Engineer: A valine in a proline-rich loop marks this site on arsenate reductase from Hymenobacter.

The target sequence is: MKAEMKILVLCTGNSCRSQMLHGYLQQLIPAAQVYSAGVETHGLNPRAVQVMAEDGVDISRHTSNLATEYAAVPFDYVLTVCDHARETCPVLPGAATARRLHHSFPDPAQATGSEADILEAFRATRNQIRAYATDFSRTYRPQPGHTAA

The starting binder, a 69-residue minibinder, is: QKYNEKERERLKKAMEAFLKLSPEQFEEFKKQKEEQIKRLKRRGYYKIAKKLEKFYKGIEKEYKKKLKQ

Predicted structure:
């Protein structure tokens, strides 16, 4: 069995932002093993499921998990998507040699207003996450003529 | 409370993962968690630092028990 790139995506509750990034990365890098987790578990947010489905990405079967459940997984990358998760996630020994990247996205769960207003906040955050995931997949996927011997 | 039972099960899963560490990995873990706790306290995150210290203390206790086996 081939060794596959292992990516951990972290936010506070593993309900919105990390779930969205998880979904895009798994679609864009099918050979990778993508995980997402939180410092807490807040359950998969149904609005996140909805806006991801609008863009052709099915995360409906994702679960909300604690980062420590993956303590021994040998991650190649750890991607934090909020400052709180970056600062407070317990040390994960399997991630000792992982490359760590950070990009804070707006928290759509804090949006207020009508249902339409809230969904637009989810879509705005989703679009930022999609752009980030696209850039990540291009940067960390080997291209012809790029790999040094 | 009922959600405390879920938290305990998740902590057992986490414990199992930490118990698989080699002694070298465990020493590196201890160094990193000490640095994390120090940083959190300096930035005023005392409640979180206390919660993590309790979690790490439990990990270290159980790891030491494994070494005696």
């Amino acid at each position: 069995m081939k060794a596959e790139m292992k990516i951990l995506v972290l936010c506070t509750g593993n309900s919105c932002r990390s779930q969205m990034l998880h979904g895009y990365l798994q679609q864009l890098i099918p050979a990778a093993q993508v995980y997402s987790a939180g410092v807490e578990t807040h359950g998969l947010n149904p609005r996140a499921v909805q806006v991801m489905a609008e863009d052709g990405v099915d995360i409906s079967r994702h679960t909300s998990n604690l980062a420590t459940e993956y303590a021994a997984v040998p991650f190649d990358y750890v991607l934090t998507v909020c400052d709180h998760a970056r600062e407070t996630c317990p040390v994960l020994p399997g991630a000792a040699t992982a490359r760590r990247l950070h990009h804070s996205f707006p928290d759509p769960a804090q949006a207020t207003g009508s249902e339409a207003d809230i969904l637009e906040a989810f879509r705005a955050t989703r679009n930022q996450i999609r752009a980030y995931a696209t850039d990540f997949s291009r940067t960390y996927r080997p291209q012809p003529g790029h790999t040094a011997a | 409370q009922k959600y405390n039972e879920k938290e305990r099960e998740r902590l057992k899963k986490a414990m199992e993962a930490f118990l698989k560490l080699s002694p070298e990995q465990f020493e590196e873990f201890k160094k990193q968690k000490e640095e994390q706790i120090k940083r959190l306290k300096r930035r005023g995150y005392y409640k979180i630092a206390k919660k993590l210290e309790k979690f790490y203390k439990g990990i270290e206790k159980e790891y030491k028990k494994k070494l005696k086996q």

How do they meet?

Analyst: Three binder helices gather around that valine, the target's Val91, with Pro90 and Pro93 close by and acidic Glu69 and Glu87 on the flanks. Every structure and verdict here comes from prediction, and no affinity is measured.

Engineer: What happens with Arg10Gln in binder helix 1 and Leu52Val in helix 3?

Analyst: The mutant is expected to reduce affinity sharply, and has no reliable placement. Arg10 normally pairs with target Glu69 and hydrogen-bonds to Thr41, while Leu52 rests against target Pro90. Losing charge or reach could each matter.

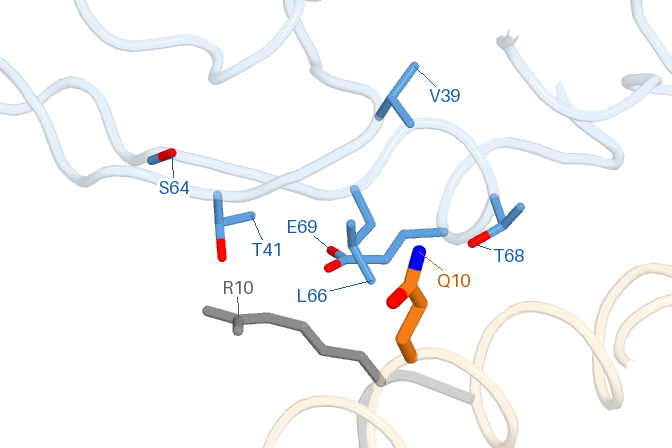
Arg10Gln is overlaid on the earlier pose near target Thr41 and Glu69, with the old side chain gray, the new one orange and target residues blue. Each close-up shows one of several predicted models, with close polar atoms joined by dashes; the text goes by what most predictions agree on, which may be fewer bonds.

Engineer: And Phe55Gln with Tyr56Asp, both in helix 3?

Analyst: A large drop in affinity is predicted, with the docking uncertain. Phe55 covers target Thr68, and Tyr56 lies against target Pro90 while hydrogen-bonding to the Val91 backbone. Small polar replacements probably cannot supply that ring surface.

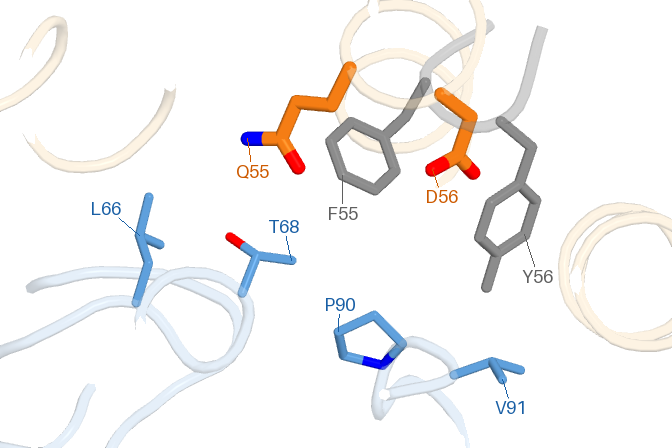
Phe55Gln and Tyr56Asp appear with target Thr68, Pro90 and Val91.

Engineer: What about Phe55Tyr alone?

Analyst: It is expected to reduce affinity. The new ring only grazes target Thr68 and Pro90. Despite some gains elsewhere, binder Phe18 loses target Ala71 and binder Phe29 loses target Pro93, so the hydroxyl may disturb how this binder sits.

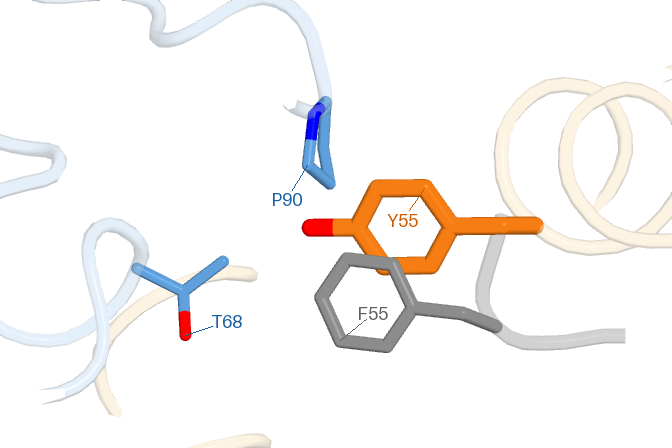
Phe55Tyr is shown beside target Thr68 and Pro90.

Engineer: How do Ala14Phe and Phe18Tyr fare together in helix 1?

Analyst: Predicted affinity falls. Phe14 keeps alanine's contact with target Thr68, and Tyr18 gains a hydrogen bond to the target's Val91 backbone but leaves Ala71. The pose shifts, and binder Phe55 moves from target Thr68 to Pro90, possibly because of crowding.

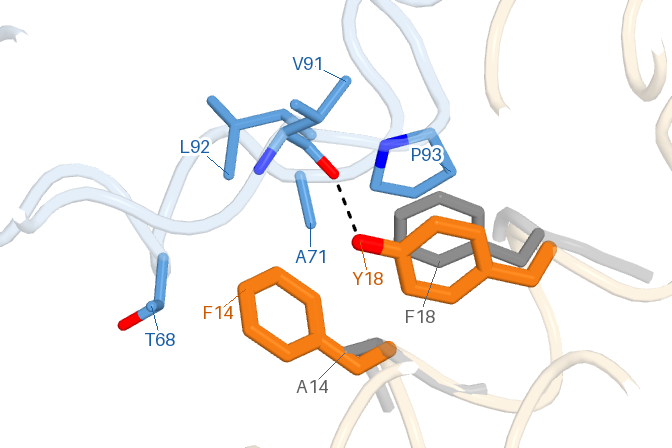
Ala14Phe and Phe18Tyr are shown near target Thr68, Val91 and Pro93, with the old binder overlaid on the new pose.

Engineer: What of Lys13Arg in helix 1 with Leu40Phe in helix 2?

Analyst: They are expected to reduce affinity greatly, and no dependable complex emerges. Originally Lys13 just brushes target Glu69, as Leu40 does target Glu87 and Thr88. Such light contacts explain little, though the rigid ring may lack room.

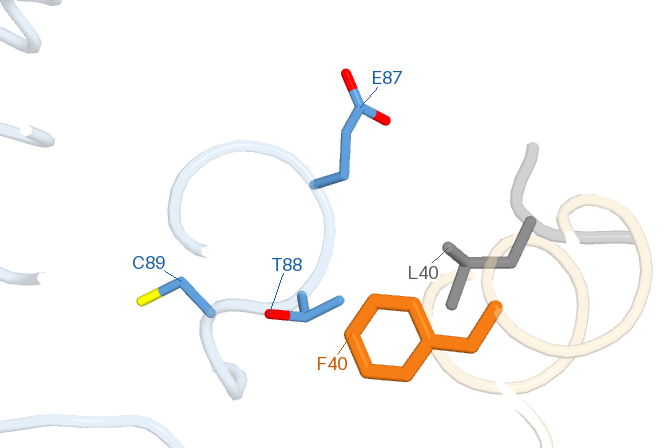
Leu40Phe is drawn with target Glu87, Thr88 and Cys89.

Engineer: Suppose Phe18Gln comes with Lys33Met in helix 2?

Analyst: Modelled affinity plunges, leaving the binder's position in doubt. Phe18 bridges target Ala71 and Pro93, whereas Lys33 hardly reaches target Val91. Putting a polar amide on that nonpolar patch is the likelier cost, though neither change is isolated.

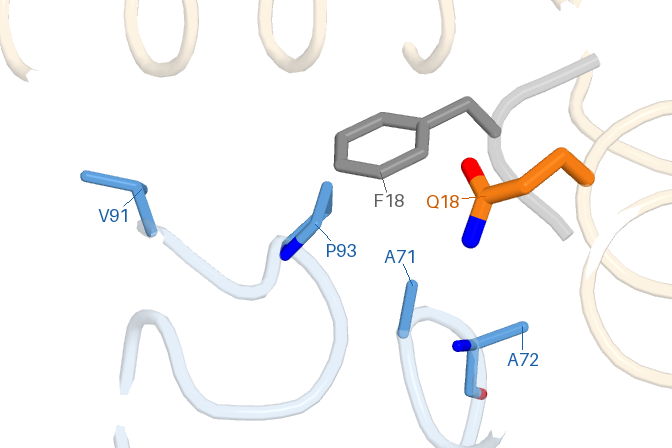
Phe18Gln appears alongside target Ala71 and Pro93.

Engineer: And Gln36Phe in helix 2 with Tyr56Leu?

Analyst: This mutant is expected to reduce affinity severely, with no trustworthy pose. Gln36 hydrogen-bonds to the target's Cys89 backbone, and Tyr56 to that of Val91. Neither replacement side chain can do so, which may leave the loop unanchored.

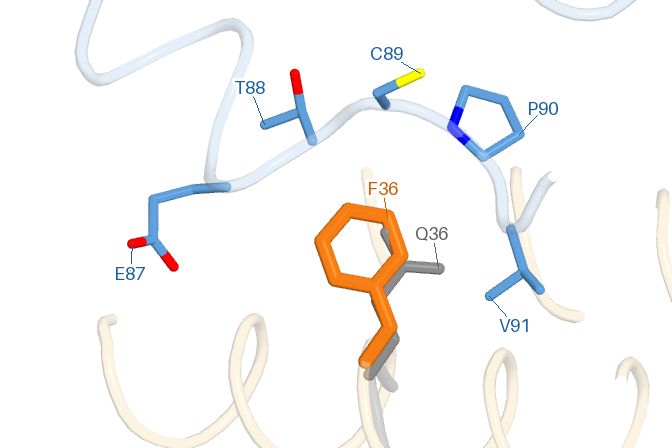
Gln36Phe is overlaid on the earlier pose near target Cys89 and Val91.

Engineer: What does Arg10Leu do alongside Arg43Lys in helix 2?

Analyst: The pair is expected to reduce affinity. Lys43 preserves the salt bridge to target Glu87. Leu10 still touches target Leu66 but gives up Thr41 and Glu69, so the missing charge is a plausible cause. Binder Ala14 also loses target Thr68.

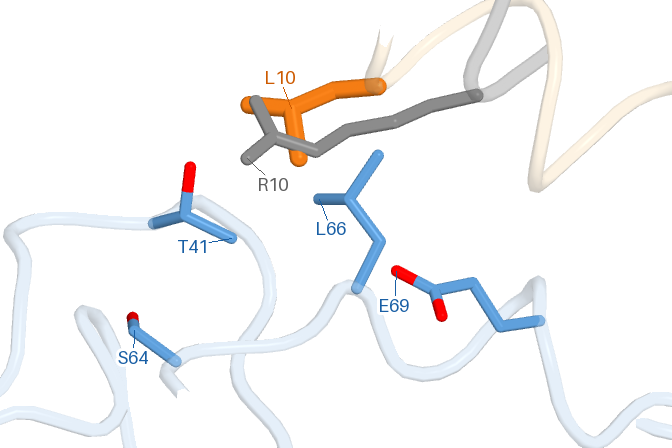
Arg10Leu is shown with target Thr41, Leu66 and Glu69.

Engineer: How about Arg10Lys, with Ile48Ala in helix 3?

Analyst: Predicted affinity is essentially unchanged, so the start remains the working design. Lys10 only skims target Glu69, and Ala48 retains little of isoleucine's contact with target Thr88. Binder Leu40 and Tyr56 gain packing against target Glu87 and Val91 respectively, perhaps compensating. A nearby positive charge may suffice at position 10.

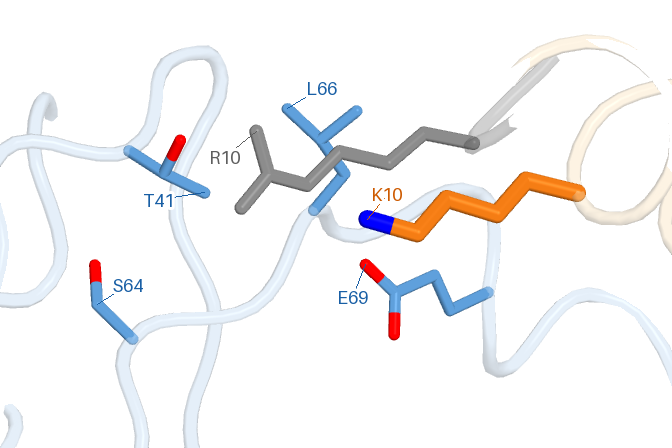
Arg10Lys is drawn near target Thr41, Leu66 and Glu69.

Engineer: What about Phe18Tyr by itself?

Analyst: It is expected to enhance affinity, and becomes the working design. The ring keeps target Ala71 and Pro93, while its hydroxyl adds a hydrogen bond to the Val91 backbone. The gain probably comes from adding a polar anchor without sacrificing packing. It also points to Ala14Phe as the liability in the earlier pairing.

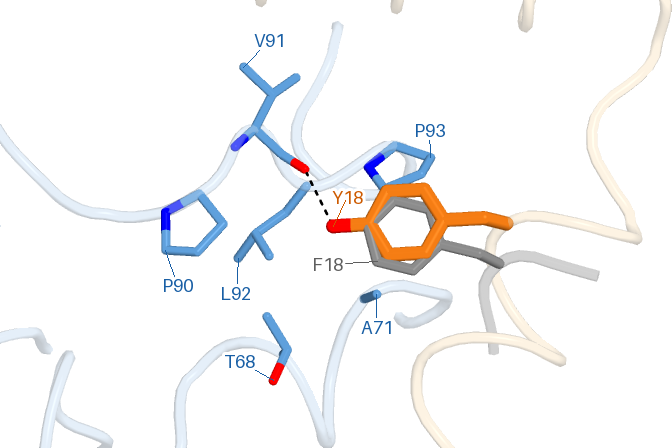
Phe18Tyr appears with target Ala71, Val91 and Pro93.

Engineer: On that background, what does Phe55Thr do?

Analyst: The change is expected to reduce affinity. Threonine makes no lasting target contact and is probably too short to cover target Thr68. Binder Ile48 picks up target His84, but binder Arg10 loses its hydrogen bond to target Thr41.

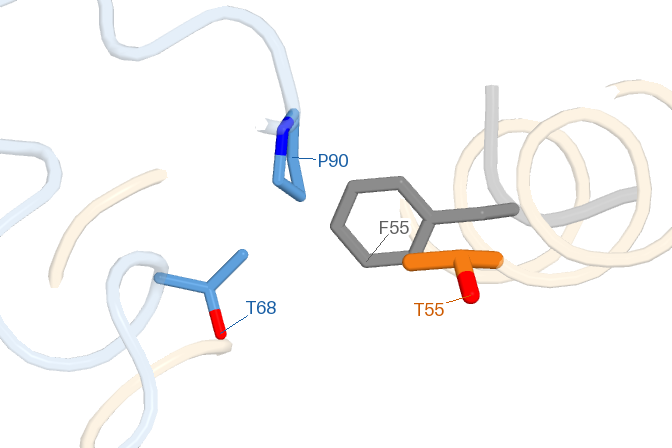
Phe55Thr is shown near target Thr68 and Pro90.

Engineer: And Ala17Met with Tyr18Ile in helix 1?

Analyst: A steep loss of affinity is predicted, and the docking is unresolved. Ala17 sits against target Ala71 and Ala72, where methionine may be too long. Isoleucine lacks both the flat ring that meets target Pro93 and the hydroxyl that reaches the Val91 backbone.

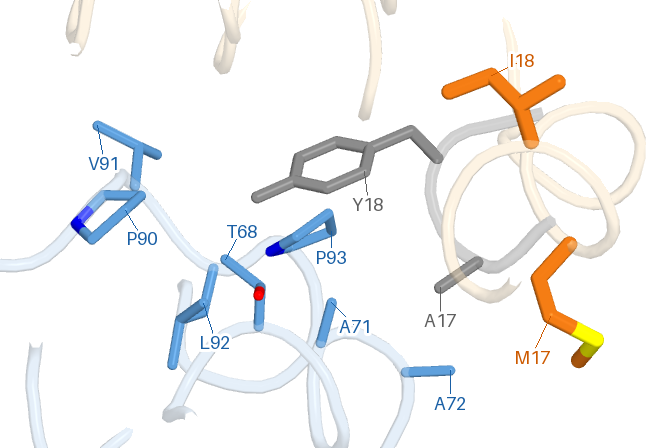
Ala17Met and Tyr18Ile are overlaid on the earlier pose beside target Ala71, Ala72, Val91 and Pro93.

Engineer: What follows from Gln32Ile and Gln36Thr in helix 2?

Analyst: Together they are expected to reduce affinity markedly. Ile32 maintains contact with target Val91, but the shorter Thr36 loses the hydrogen bond to the target's Cys89 backbone, a plausible cause. Binder Leu40 and Tyr45 gain contact with target Thr88, while binder Arg10 loses its bond to target Thr41.

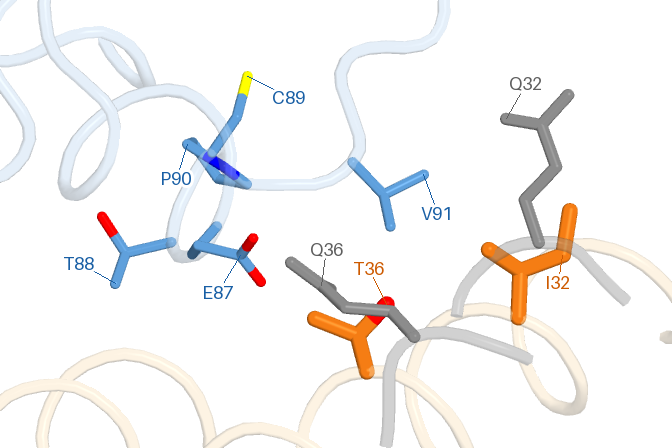
Gln32Ile and Gln36Thr appear with target Cys89 and Val91.

Engineer: And Gln32Leu alone?

Analyst: Computed affinity holds about level, and the change is not kept. Leucine lies against target Val91 as glutamine does, so the amide seems dispensable here. That adds to the suspicion of Gln36Thr, although isoleucine branches differently from leucine.

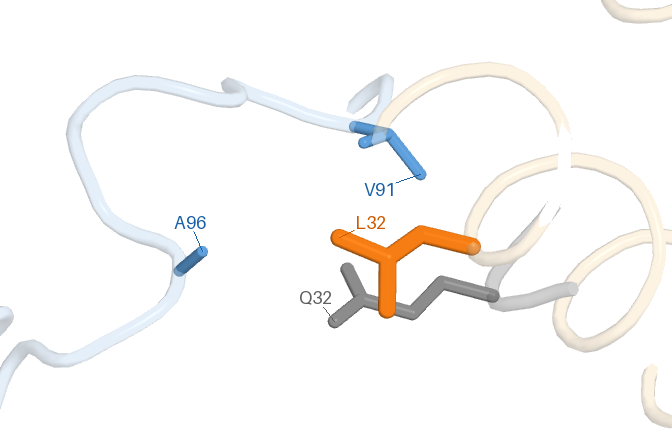
Gln32Leu is drawn beside target Val91 and Ala96.

Engineer: What about Leu21Tyr, in the loop after helix 1, with Phe55Tyr?

Analyst: This mutant is expected to enhance affinity, and both changes join the working design. Tyr21 keeps leucine's contact with target Pro93, and aromatic rings often suit proline. Tyr55 now rests properly against target Thr68. Binder Ala17 gains target Pro93, while binder Arg10 gains target Tyr70 but loses hydrogen bonds to Thr41 and Ser64. Binder Glu7 also approaches the like-charged target Glu69. Phe55Tyr fares poorly alone on the start, but the background now includes Tyr18, so neither change can take sole credit.

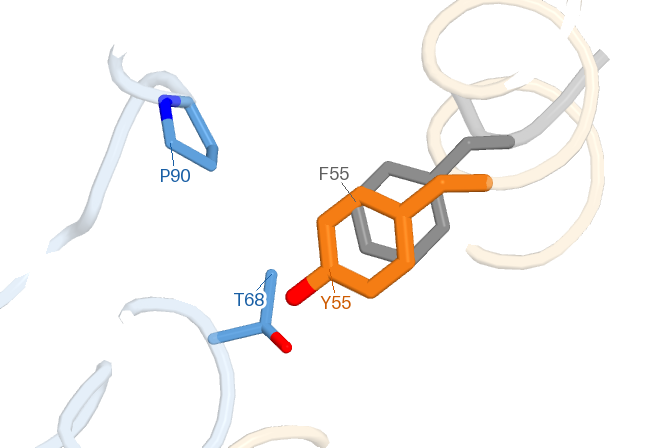
Phe55Tyr is shown with target Thr68 and Pro90.

Engineer: What does Lys64Glu in helix 3 do?

Analyst: No real change in affinity is expected, and the working design stays. Neither side chain makes steady contact with the target, which probably explains why reversing the charge matters so little.

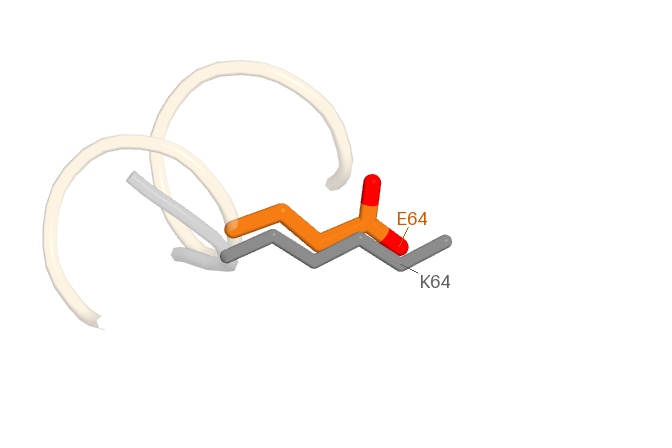
Lys64Glu is shown with no target residue close enough to draw.

Engineer: And Ala17Glu with Leu40Tyr?

Analyst: They are expected to reduce affinity heavily, with no convincing placement. Ala17 nestles against target Ala72 and Pro93, an unpromising spot for a charge. Leu40 now contacts target Glu87 and Thr88, where tyrosine could crowd the surface and its backbone. Either change might be responsible.

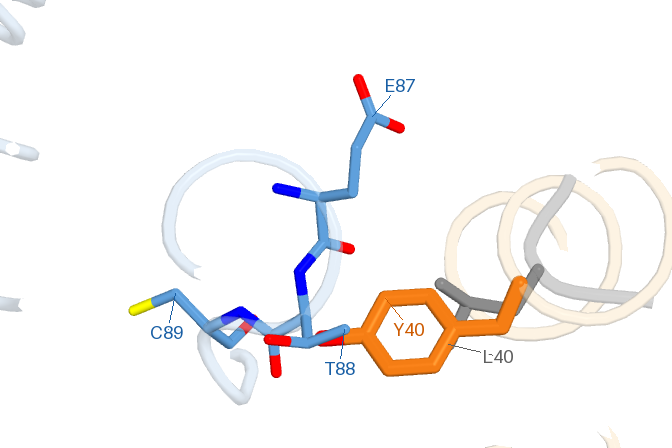
Leu40Tyr is overlaid on the earlier pose near target Glu87, Thr88 and Cys89.

Engineer: Which design comes out best overall?

Analyst: The one carrying Phe18Tyr, Leu21Tyr and Phe55Tyr. It has a confidently modelled interface and is expected to enhance affinity greatly over the start.

Its sequence is: QKYNEKERERLKKAMEAYLKYSPEQFEEFKKQKEEQIKRLKRRGYYKIAKKLEKYYKGIEKEYKKKLKQ

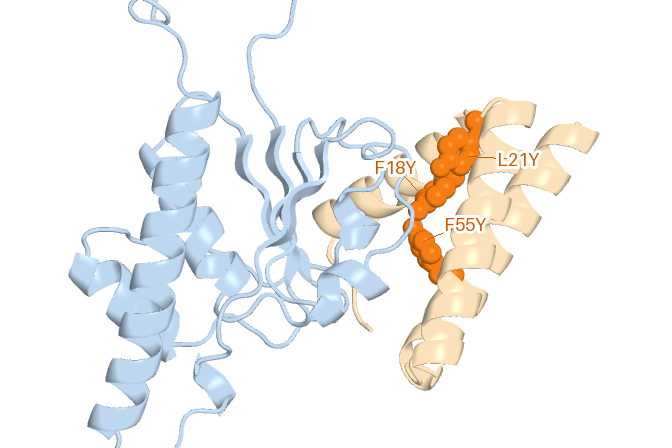
The final complex shows the target in pale blue, the binder in pale orange and the side chains changed from the start as orange spheres.

Engineer: So what does this target want from a binder?

Analyst: The predictions favor rings around its proline-rich loop, together with hydrogen bonds to the loop's backbone. The clearest case is binder Tyr18, covering target Ala71 and Pro93 while bonding to Val91. Binder Tyr56 also bonds to that valine's backbone, and binder Gln36 to the backbone of target Glu87 and Cys89. Binder Tyr21 meets target Pro93, and binder Leu52 meets target Pro90. Position 55 favors a ring over target Thr68, with tyrosine's value depending on context. Positive charges at binder positions 10 and 43 suit target Glu69 and Glu87, while positions 32 and 64 tolerate the single changes tried.

The predictions argue against bulk at binder position 14 and against losing the ring at 55. More tentatively, since the evidence comes from paired changes, they favor keeping Ala17 small, avoiding aromatics at 40, and preserving the side chains at 18, 36 and 56 that hold the target's backbone.